The site on phosphoserine phosphatase 1 from Aneurinibacillus poses a mixed chemical problem: aromatic rings, which offer nonpolar surface, lie among charged and amide side chains, which need water or a polar partner. A 63-residue helical minibinder has to accommodate both. All structures and binding effects here are computed estimates, not measurements.

Target sequence: MKWIWMRHGETKENRERRYLGHYDAPLSASGRQQVEEAAALLGSEQITRVYTSDLLRCVETAAIMTAARQVVPVKIRELRELDFGHWDCNTYEEIMNDDPERAKSWYNNPYTTAPPGGETLSMLGDRVDRFLRTLSLDMQTDETALLVSHGGPIRWFQAAWMTDKIEPFWQMLGVAPAGFFAVRYNGDRWSR

Starting binder: MSFDAEKYAEELLELIKKYGGKVTIDEMVEALAKELGIDFTEEQKEILRDEAVEKMSDMIIKD

Co-folded model of the target and the binder:
Amino acid sequence: MKWIWMRHGETKENRERRYLGHYDAPLSASGRQQVEEAAALLGSEQITRVYTSDLLRCVETAAIMTAARQVVPVKIRELRELDFGHWDCNTYEEIMNDDPERAKSWYNNPYTTAPPGGETLSMLGDRVDRFLRTLSLDMQTDETALLVSHGGPIRWFQAAWMTDKIEPFWQMLGVAPAGFFAVRYNGDRWSR
Amino acid sequence: MSFDAEKYAEELLELIKKYGGKVTIDEMVEALAKELGIDFTEEQKEILRDEAVEKMSDMIIKD
């Protein structure tokens, strides 16, 4: 079985260097164009299932990716970005001006510290893992799923699912807006 | 000899990339100090943490 991970297209808030968690930002015009180009690049892929974060930027990305296909995207809350809580839509400068010690504490250990009103990286990992375990048991070996999500869940997958042990989250490269990569299950591990 | 904040913050960032999530930034500052044989002051450690956190924020925001 094959999974294609895809990050949503660019938003205005991405260009403004704002943290985006559960704030429901739409794609920008350039973000839509990025996704249209990705759709063309993936045009020959036989995608049998599409799962998307239920946040608007991912829903819009999935809609573009499926406009010429016979598959309907399924919205999955577990594929949402990290809940940044009160940091949502703020810049780095804004959060450091407001509560620098909380921000430093989060970067020091994001697995056990949450943004105020948000979630820890461990909580994100748990919900992503629950969905992916269910999906892996439900898919046939000849199927290809498109997973439309965000930087956090993608880095989590790279860190926790593509190796023998959980690798450091900060070591993972992620993907650019509308970027994608494919992985296959070989009976033991997910690899590119 | 001198406290080159930029150089040491880049070295700290590489440790964070390699060990972050398993080991805290505070622990990695202590490990860097031990490796280099430098007894950083508390003010110098704060500067290194601040520089590293800003570099990490660029990784998250660009992502």

Changed residues always belong to the binder, and the partners they contact belong to the target. Each design is built from, and compared with, the best design so far.

## Design 1

Problem: In helix 3, Glu54 rests on target Tyr92, and Ile61 on Arg17 and Tyr19. True or false: p.Glu54Lys with p.Ile61Leu strengthens binding.

Solution: True, predicted binding improves, and both are kept. Leu61 additionally reaches target Arg18, while Lys54 stays on Tyr92. The extra packing may outweigh Lys54's positive charge near Arg17, but neither change is isolated.

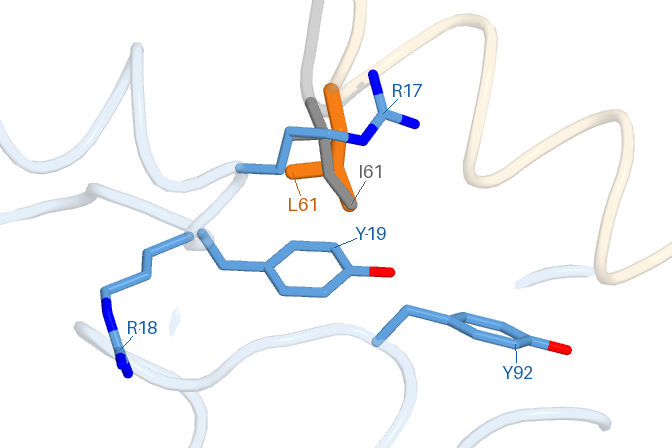
p.Ile61Leu by target Arg17, Arg18, Tyr19 and Tyr92, with old side chains gray, new ones orange and target residues blue. The close-ups each come from a single predicted structure, whose polar contacts are dashed; the text follows the consensus of the predictions, so the two can differ.

## Design 2

Problem: Lys18 in helix 1 only grazes target Pro168 and Gln171. Does p.Lys18Arg strengthen the binder's hold?

Solution: No, predicted binding stays roughly level, so Lys18 remains. Arginine is just as peripheral and keeps the charge, which probably explains the tie.

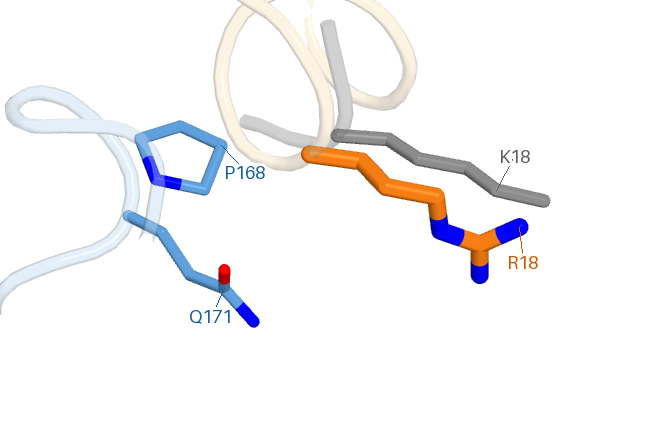
p.Lys18Arg by target Pro168 and Gln171.

## Design 3

Problem: Ile25 in helix 2 touches target Tyr107 and Asn108; Met59 in helix 3 contacts Trp170 and Arg155. Would p.Ile25Leu with p.Met59Ile be a step backward?

Solution: No, the prediction stands still, and neither is kept. Leu25 loses Tyr107 but retains the backbone hydrogen bond to Asn108, while Ile59 hardly reaches its partners. The lost contacts seem dispensable.

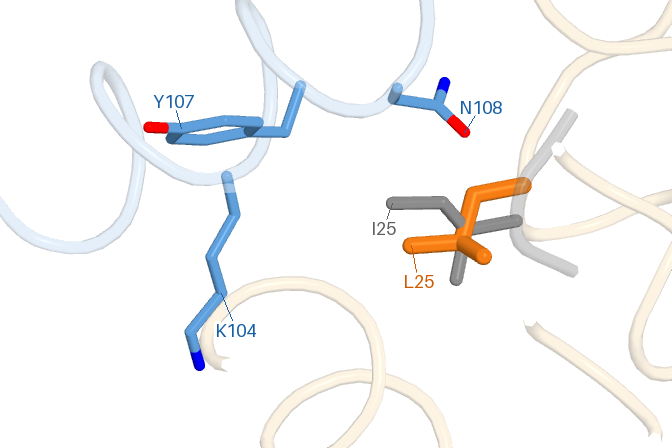
p.Ile25Leu by target Lys104, Tyr107 and Asn108.

## Design 4

Problem: Arg49 in helix 3 has no lasting target contact. Would switching to p.Arg49Phe improve our hit?

Solution: Yes, a predicted improvement, and it is carried forward. Phe49 lies against target Lys104 and Asn108. Its ring probably covers the lysine's hydrocarbon stem, where arginine offered a like charge.

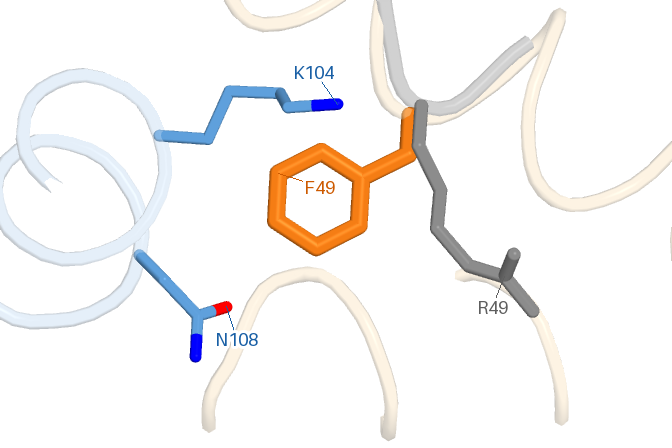
p.Arg49Phe by target Lys104 and Asn108.

## Design 5

Problem: Lys17 in helix 1 skims target Pro168 and Gln171, and loop residue Thr24 touches Asn108. Is p.Lys17Gln with p.Thr24Ser predicted to be an improvement?

Solution: No, roughly equal, so both are dropped. The contacts persist, suggesting that the lysine's charge and the threonine's methyl contribute little.

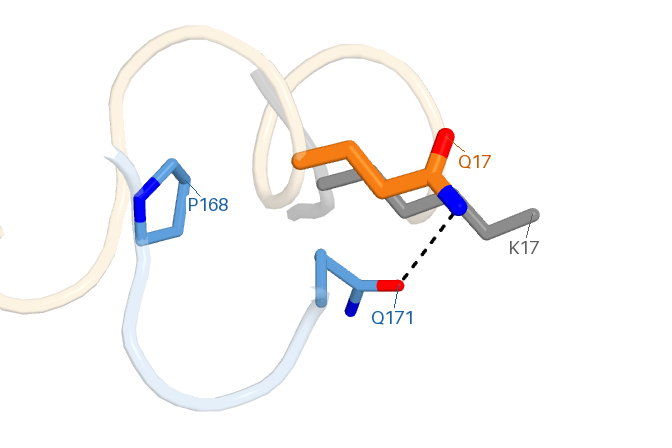
p.Lys17Gln by target Pro168 and Gln171.

## Design 6

Problem: Asp26 in helix 2 brushes target Asn108. In helix 3, Met59 meets Trp170, and Ile60 meets Trp106, Tyr107 and Trp170. True or false: combining p.Asp26Arg, p.Met59Ile and p.Ile60Leu strengthens binding.

Solution: True, modelled binding improves, and all are kept. Arg26 packs against Asn108 with a backbone hydrogen bond, while Ile59 only skims Arg155. Leu60 trades Trp170 for Tyr19 and Phe84. Its shape may suit this aromatic cluster, though the credit cannot be divided.

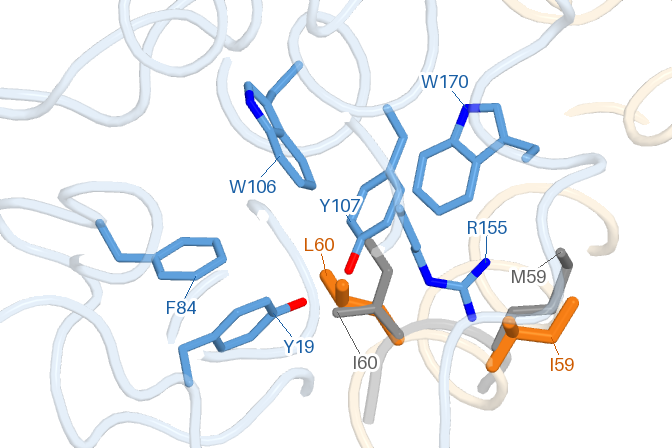
p.Ile60Leu and p.Met59Ile by target Tyr19, Phe84, Trp106, Tyr107, Arg155 and Trp170.

## Design 7

Problem: Loop residue Gly20 lies at the fringe of target Pro168, Phe169 and Trp170; Ser57 in helix 3 sits against Tyr92 and Tyr107. Does p.Gly20Ser with p.Ser57Asn tighten the hold?

Solution: No, predicted binding weakens, and both are discarded. Ser20 hydrogen-bonds to Trp170, and Asn57 to Tyr19 and Tyr107, but binder Ile16, Thr24 and Arg26 lose contacts. The larger side chains may disturb the fit.

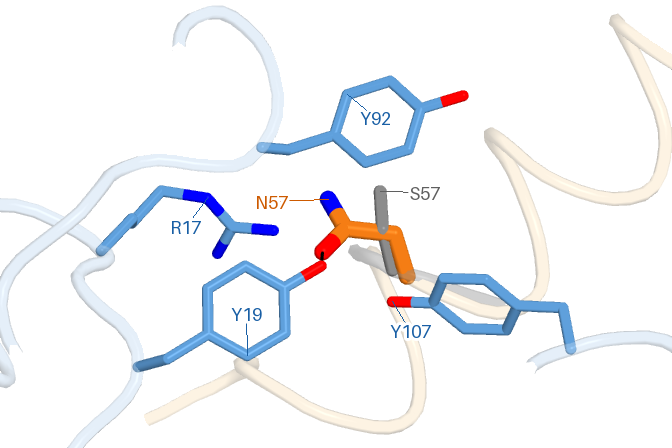
p.Ser57Asn by target Arg17, Tyr19, Tyr92 and Tyr107.

## Design 8

Problem: Val53 and Ser57 in helix 3 contact target Tyr92 and Tyr107, and terminal Asp63 has a backbone hydrogen bond with Arg7. Would p.Val53Ala, p.Ser57Asn and p.Asp63Gln together be a step backward?

Solution: Yes, predicted binding worsens sharply, and none is kept. Ala53 loses Tyr92, Asn57 exchanges Tyr107 for Tyr19, and Gln63 loses the Arg7 bond. Binder Leu60 also leaves Phe84. Poorer aromatic packing is a plausible cause.

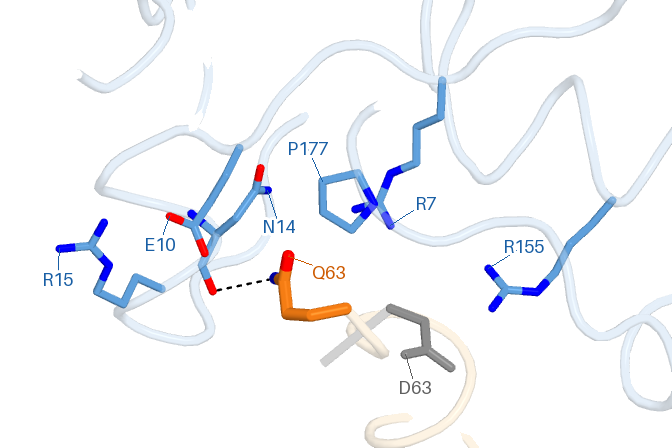
p.Asp63Gln by target Arg7, Glu10, Asn14, Arg15, Arg155 and Pro177.

## Design 9

Problem: Phe49 covers target Lys104 and Asn108, while neighbouring Asp50 forms a salt bridge with Lys104. Would switching to p.Phe49Trp with p.Asp50Glu improve our hit?

Solution: No, a predicted setback, so both are dropped. Glu50 preserves the bridge, but Trp49 scarcely reaches Lys104 and loses Asn108. Binder Glu46 also nears the like charge of target Glu101. The bigger ring may fit poorly.

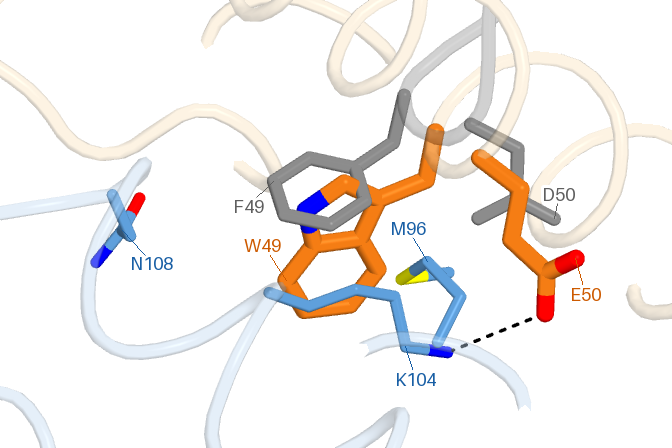
p.Phe49Trp and p.Asp50Glu by target Met96, Lys104 and Asn108.

## Design 10

Problem: Val53 rests on target Tyr92 and Tyr107; Lys62, ending helix 3, grazes Arg17. Is p.Val53Ile with p.Lys62Glu predicted to be an improvement?

Solution: No, about equal, and neither is retained. Ile53 gives up Tyr92 for Met96 and Lys104, possibly an even trade, while Glu62 stays peripheral.

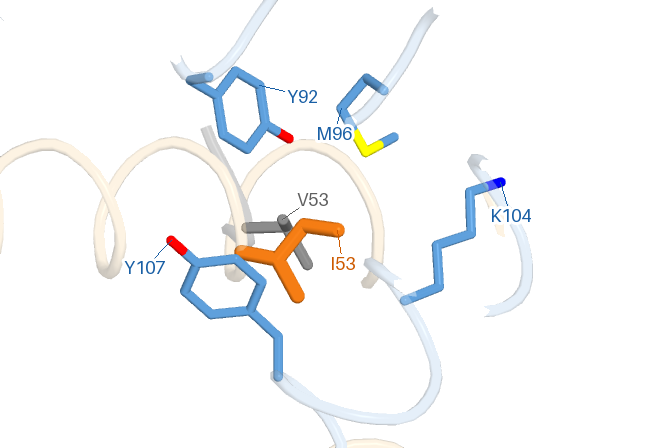
p.Val53Ile by target Tyr92, Met96, Lys104 and Tyr107.

## Design 11

Problem: Lys62 still only brushes target Arg17. True or false: p.Lys62Glu alone strengthens binding.

Solution: False; predicted binding is essentially unchanged, and Lys62 stays. Glu62 does form a salt bridge with Arg17, but competition from water may cancel its benefit.

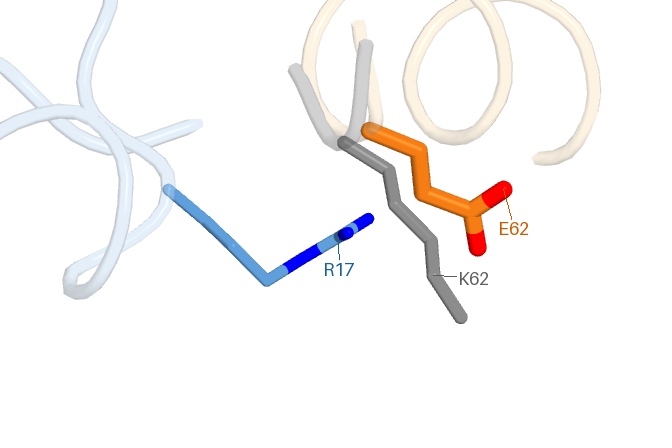
p.Lys62Glu by target Arg17.

## Design 12

Problem: Lys18 skims target Pro168, Ile25 contacts Asn108, and Asp58 in helix 3 forms a salt bridge with Arg17. Do p.Lys18Arg, p.Ile25Ala and p.Asp58Leu together strengthen the hold?

Solution: No, computed binding weakens, and all are discarded. Arg18 and Ala25 keep the old contacts, but Leu58 cannot pair with Arg17, and binder Glu46, Lys54 and Leu61 lose contacts. The missing acid is a likely, though unisolated, cause.

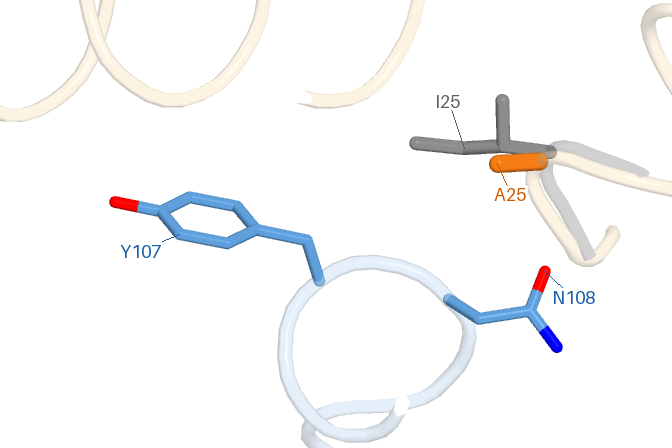
p.Ile25Ala by target Tyr107 and Asn108.

## Design 13

Problem: Met56 in helix 3 lies against target Tyr107 and Trp170, and Lys62 is marginal to Arg17. Would p.Met56Gln with p.Lys62Leu be a step backward?

Solution: No, predicted binding holds steady, and neither is kept. Gln56 hydrogen-bonds to Trp170 and the Tyr107 backbone, while Leu62 settles among Glu81, Leu82, Phe84, Gly152 and Phe169. Contacts lost by binder Glu46, Val53 and Leu60 may offset these gains.

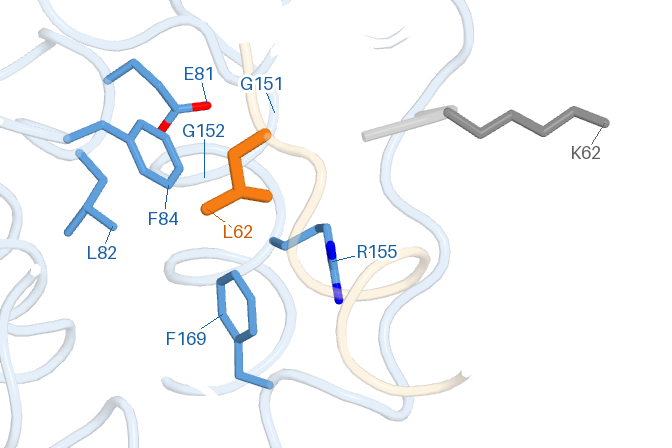
p.Lys62Leu, with the old binder laid onto the new pose, by target Glu81, Leu82, Phe84, Gly151, Gly152, Arg155 and Phe169.

## Design 14

Problem: Lys18 and Ile59 lightly touch target Pro168 and Arg155, respectively. Would switching to p.Lys18Leu with p.Ile59Leu improve our hit?

Solution: No, the predicted move is lateral, and both are dropped. Leu18 remains peripheral, and Leu59 gains a backbone hydrogen bond to Arg155. Neither side chain appears to add useful packing.

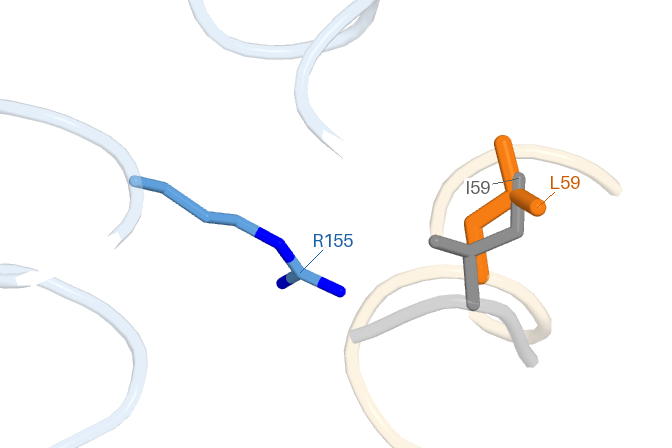
p.Ile59Leu by target Arg155.

## Design 15

Problem: Asp58 pairs with target Arg17, Leu60 sits among Tyr19, Phe84, Trp106 and Tyr107, and Leu61 meets Arg17 and Tyr19. Are p.Asp58Met, p.Leu60Phe and p.Leu61Ala together predicted to be an improvement?

Solution: No, a large step backward, and none is kept. Met58 has no lasting partner, Phe60 trades Phe84 for Pro110 and Trp170, and Ala61 offers the same neighbours less surface. The broken salt bridge and altered packing could both contribute.

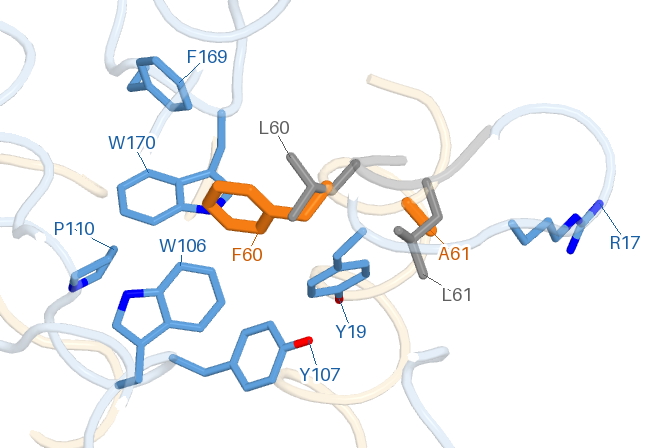
p.Leu60Phe and p.Leu61Ala by target Arg17, Tyr19, Trp106, Tyr107, Pro110, Phe169 and Trp170.

## Design 16

Problem: Lys54 touches target Tyr92, Met56 touches Tyr107 and Trp170, and Leu61 touches Arg17 and Tyr19. True or false: combining p.Lys54Asn, p.Met56Gln and p.Leu61Glu strengthens binding.

Solution: False; modelled binding is much the same, and all are dropped. The binder shifts: Asn54 hydrogen-bonds to Tyr92, Gln56 to Gln171, and Glu61 forms a salt bridge with Arg7. These gains may merely replace contacts lost by binder Ile16, Glu46 and Leu60.

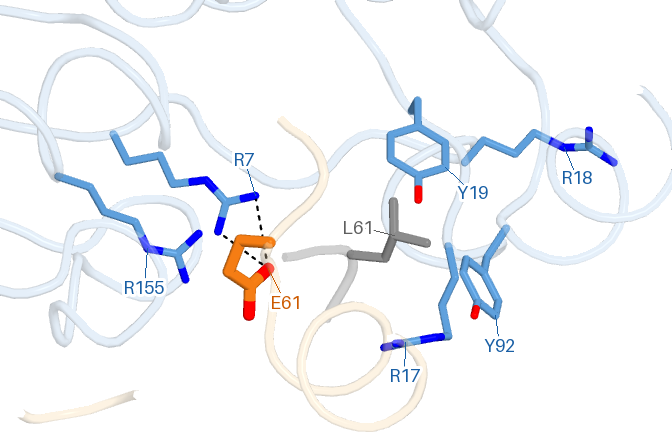
p.Leu61Glu by target Arg7, Arg17, Arg18, Tyr19, Tyr92 and Arg155.

## Design 17

Problem: Ile25 packs against target Asn108, and backbone hydrogen bonds link it to Asn108 and Asp63 to Arg7. Does p.Ile25Leu with p.Asp63Gln strengthen the hold?

Solution: Yes, predicted binding strengthens, and both are kept. Leu25 adds a bond between its backbone and that of Asn108, Gln63 retains Arg7, and binder Lys17 settles against Gln171. Better seating may help, but each change appeared earlier in a combination that brought no gain, so neither earns sole credit.

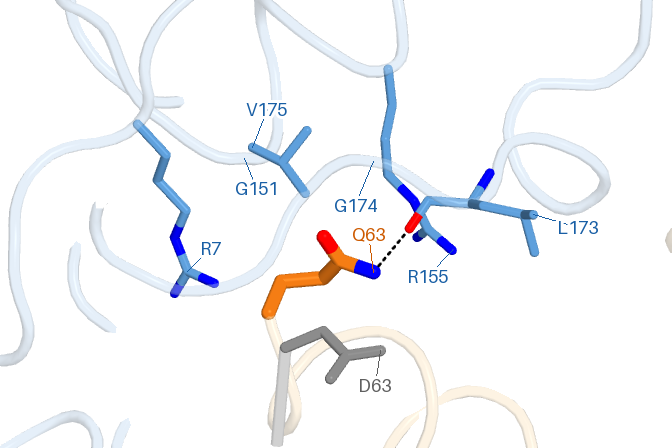
p.Asp63Gln by target Arg7, Gly151, Arg155, Leu173, Gly174 and Val175.

## What this target wants

The best design overall carries the changes from designs 1, 4, 6 and 17. It is predicted to bind far better than the start, with a confidently modelled interface.

Final binder: MSFDAEKYAEELLELIKKYGGKVTLREMVEALAKELGIDFTEEQKEILFDEAVKKMSDILLKQ

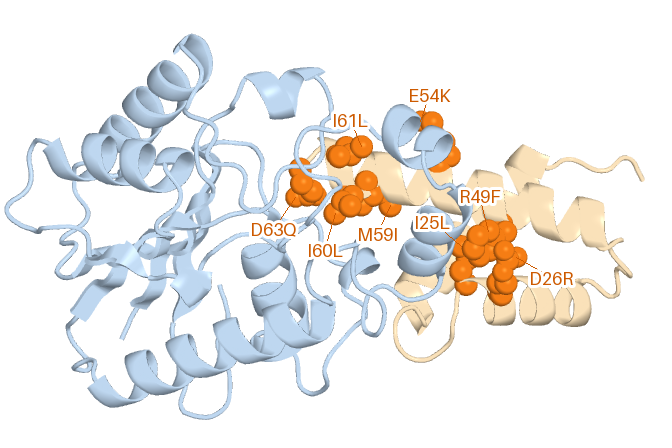
The final complex, with the target pale blue, the binder pale orange and side chains that differ from the start as orange spheres.

The predictions favor helix 3 as the main binding surface. Phenylalanine at binder position 49, against target Lys104 and Asn108, is the only gain traced to a single change. They also favor medium-sized nonpolar residues at 53, 60 and 61 and a small serine at 57 against the target's aromatic rings, with acids at 46 and 50 facing Lys104 and at 58 facing Arg17. Binder residues 24 to 26 hold target Asn108, largely through backbone bonds, while Ile16 and Met56 cover Trp170. Binder positions 18 and 62 seem tolerant.

The predictions argue against combinations that remove the acid at 58, put asparagine at 57, enlarge the residues at 49 and 50, or place alanine at 53 or 61 or phenylalanine at 60. They give little reason to pursue a new hydrogen bond or salt bridge at the expense of existing packing.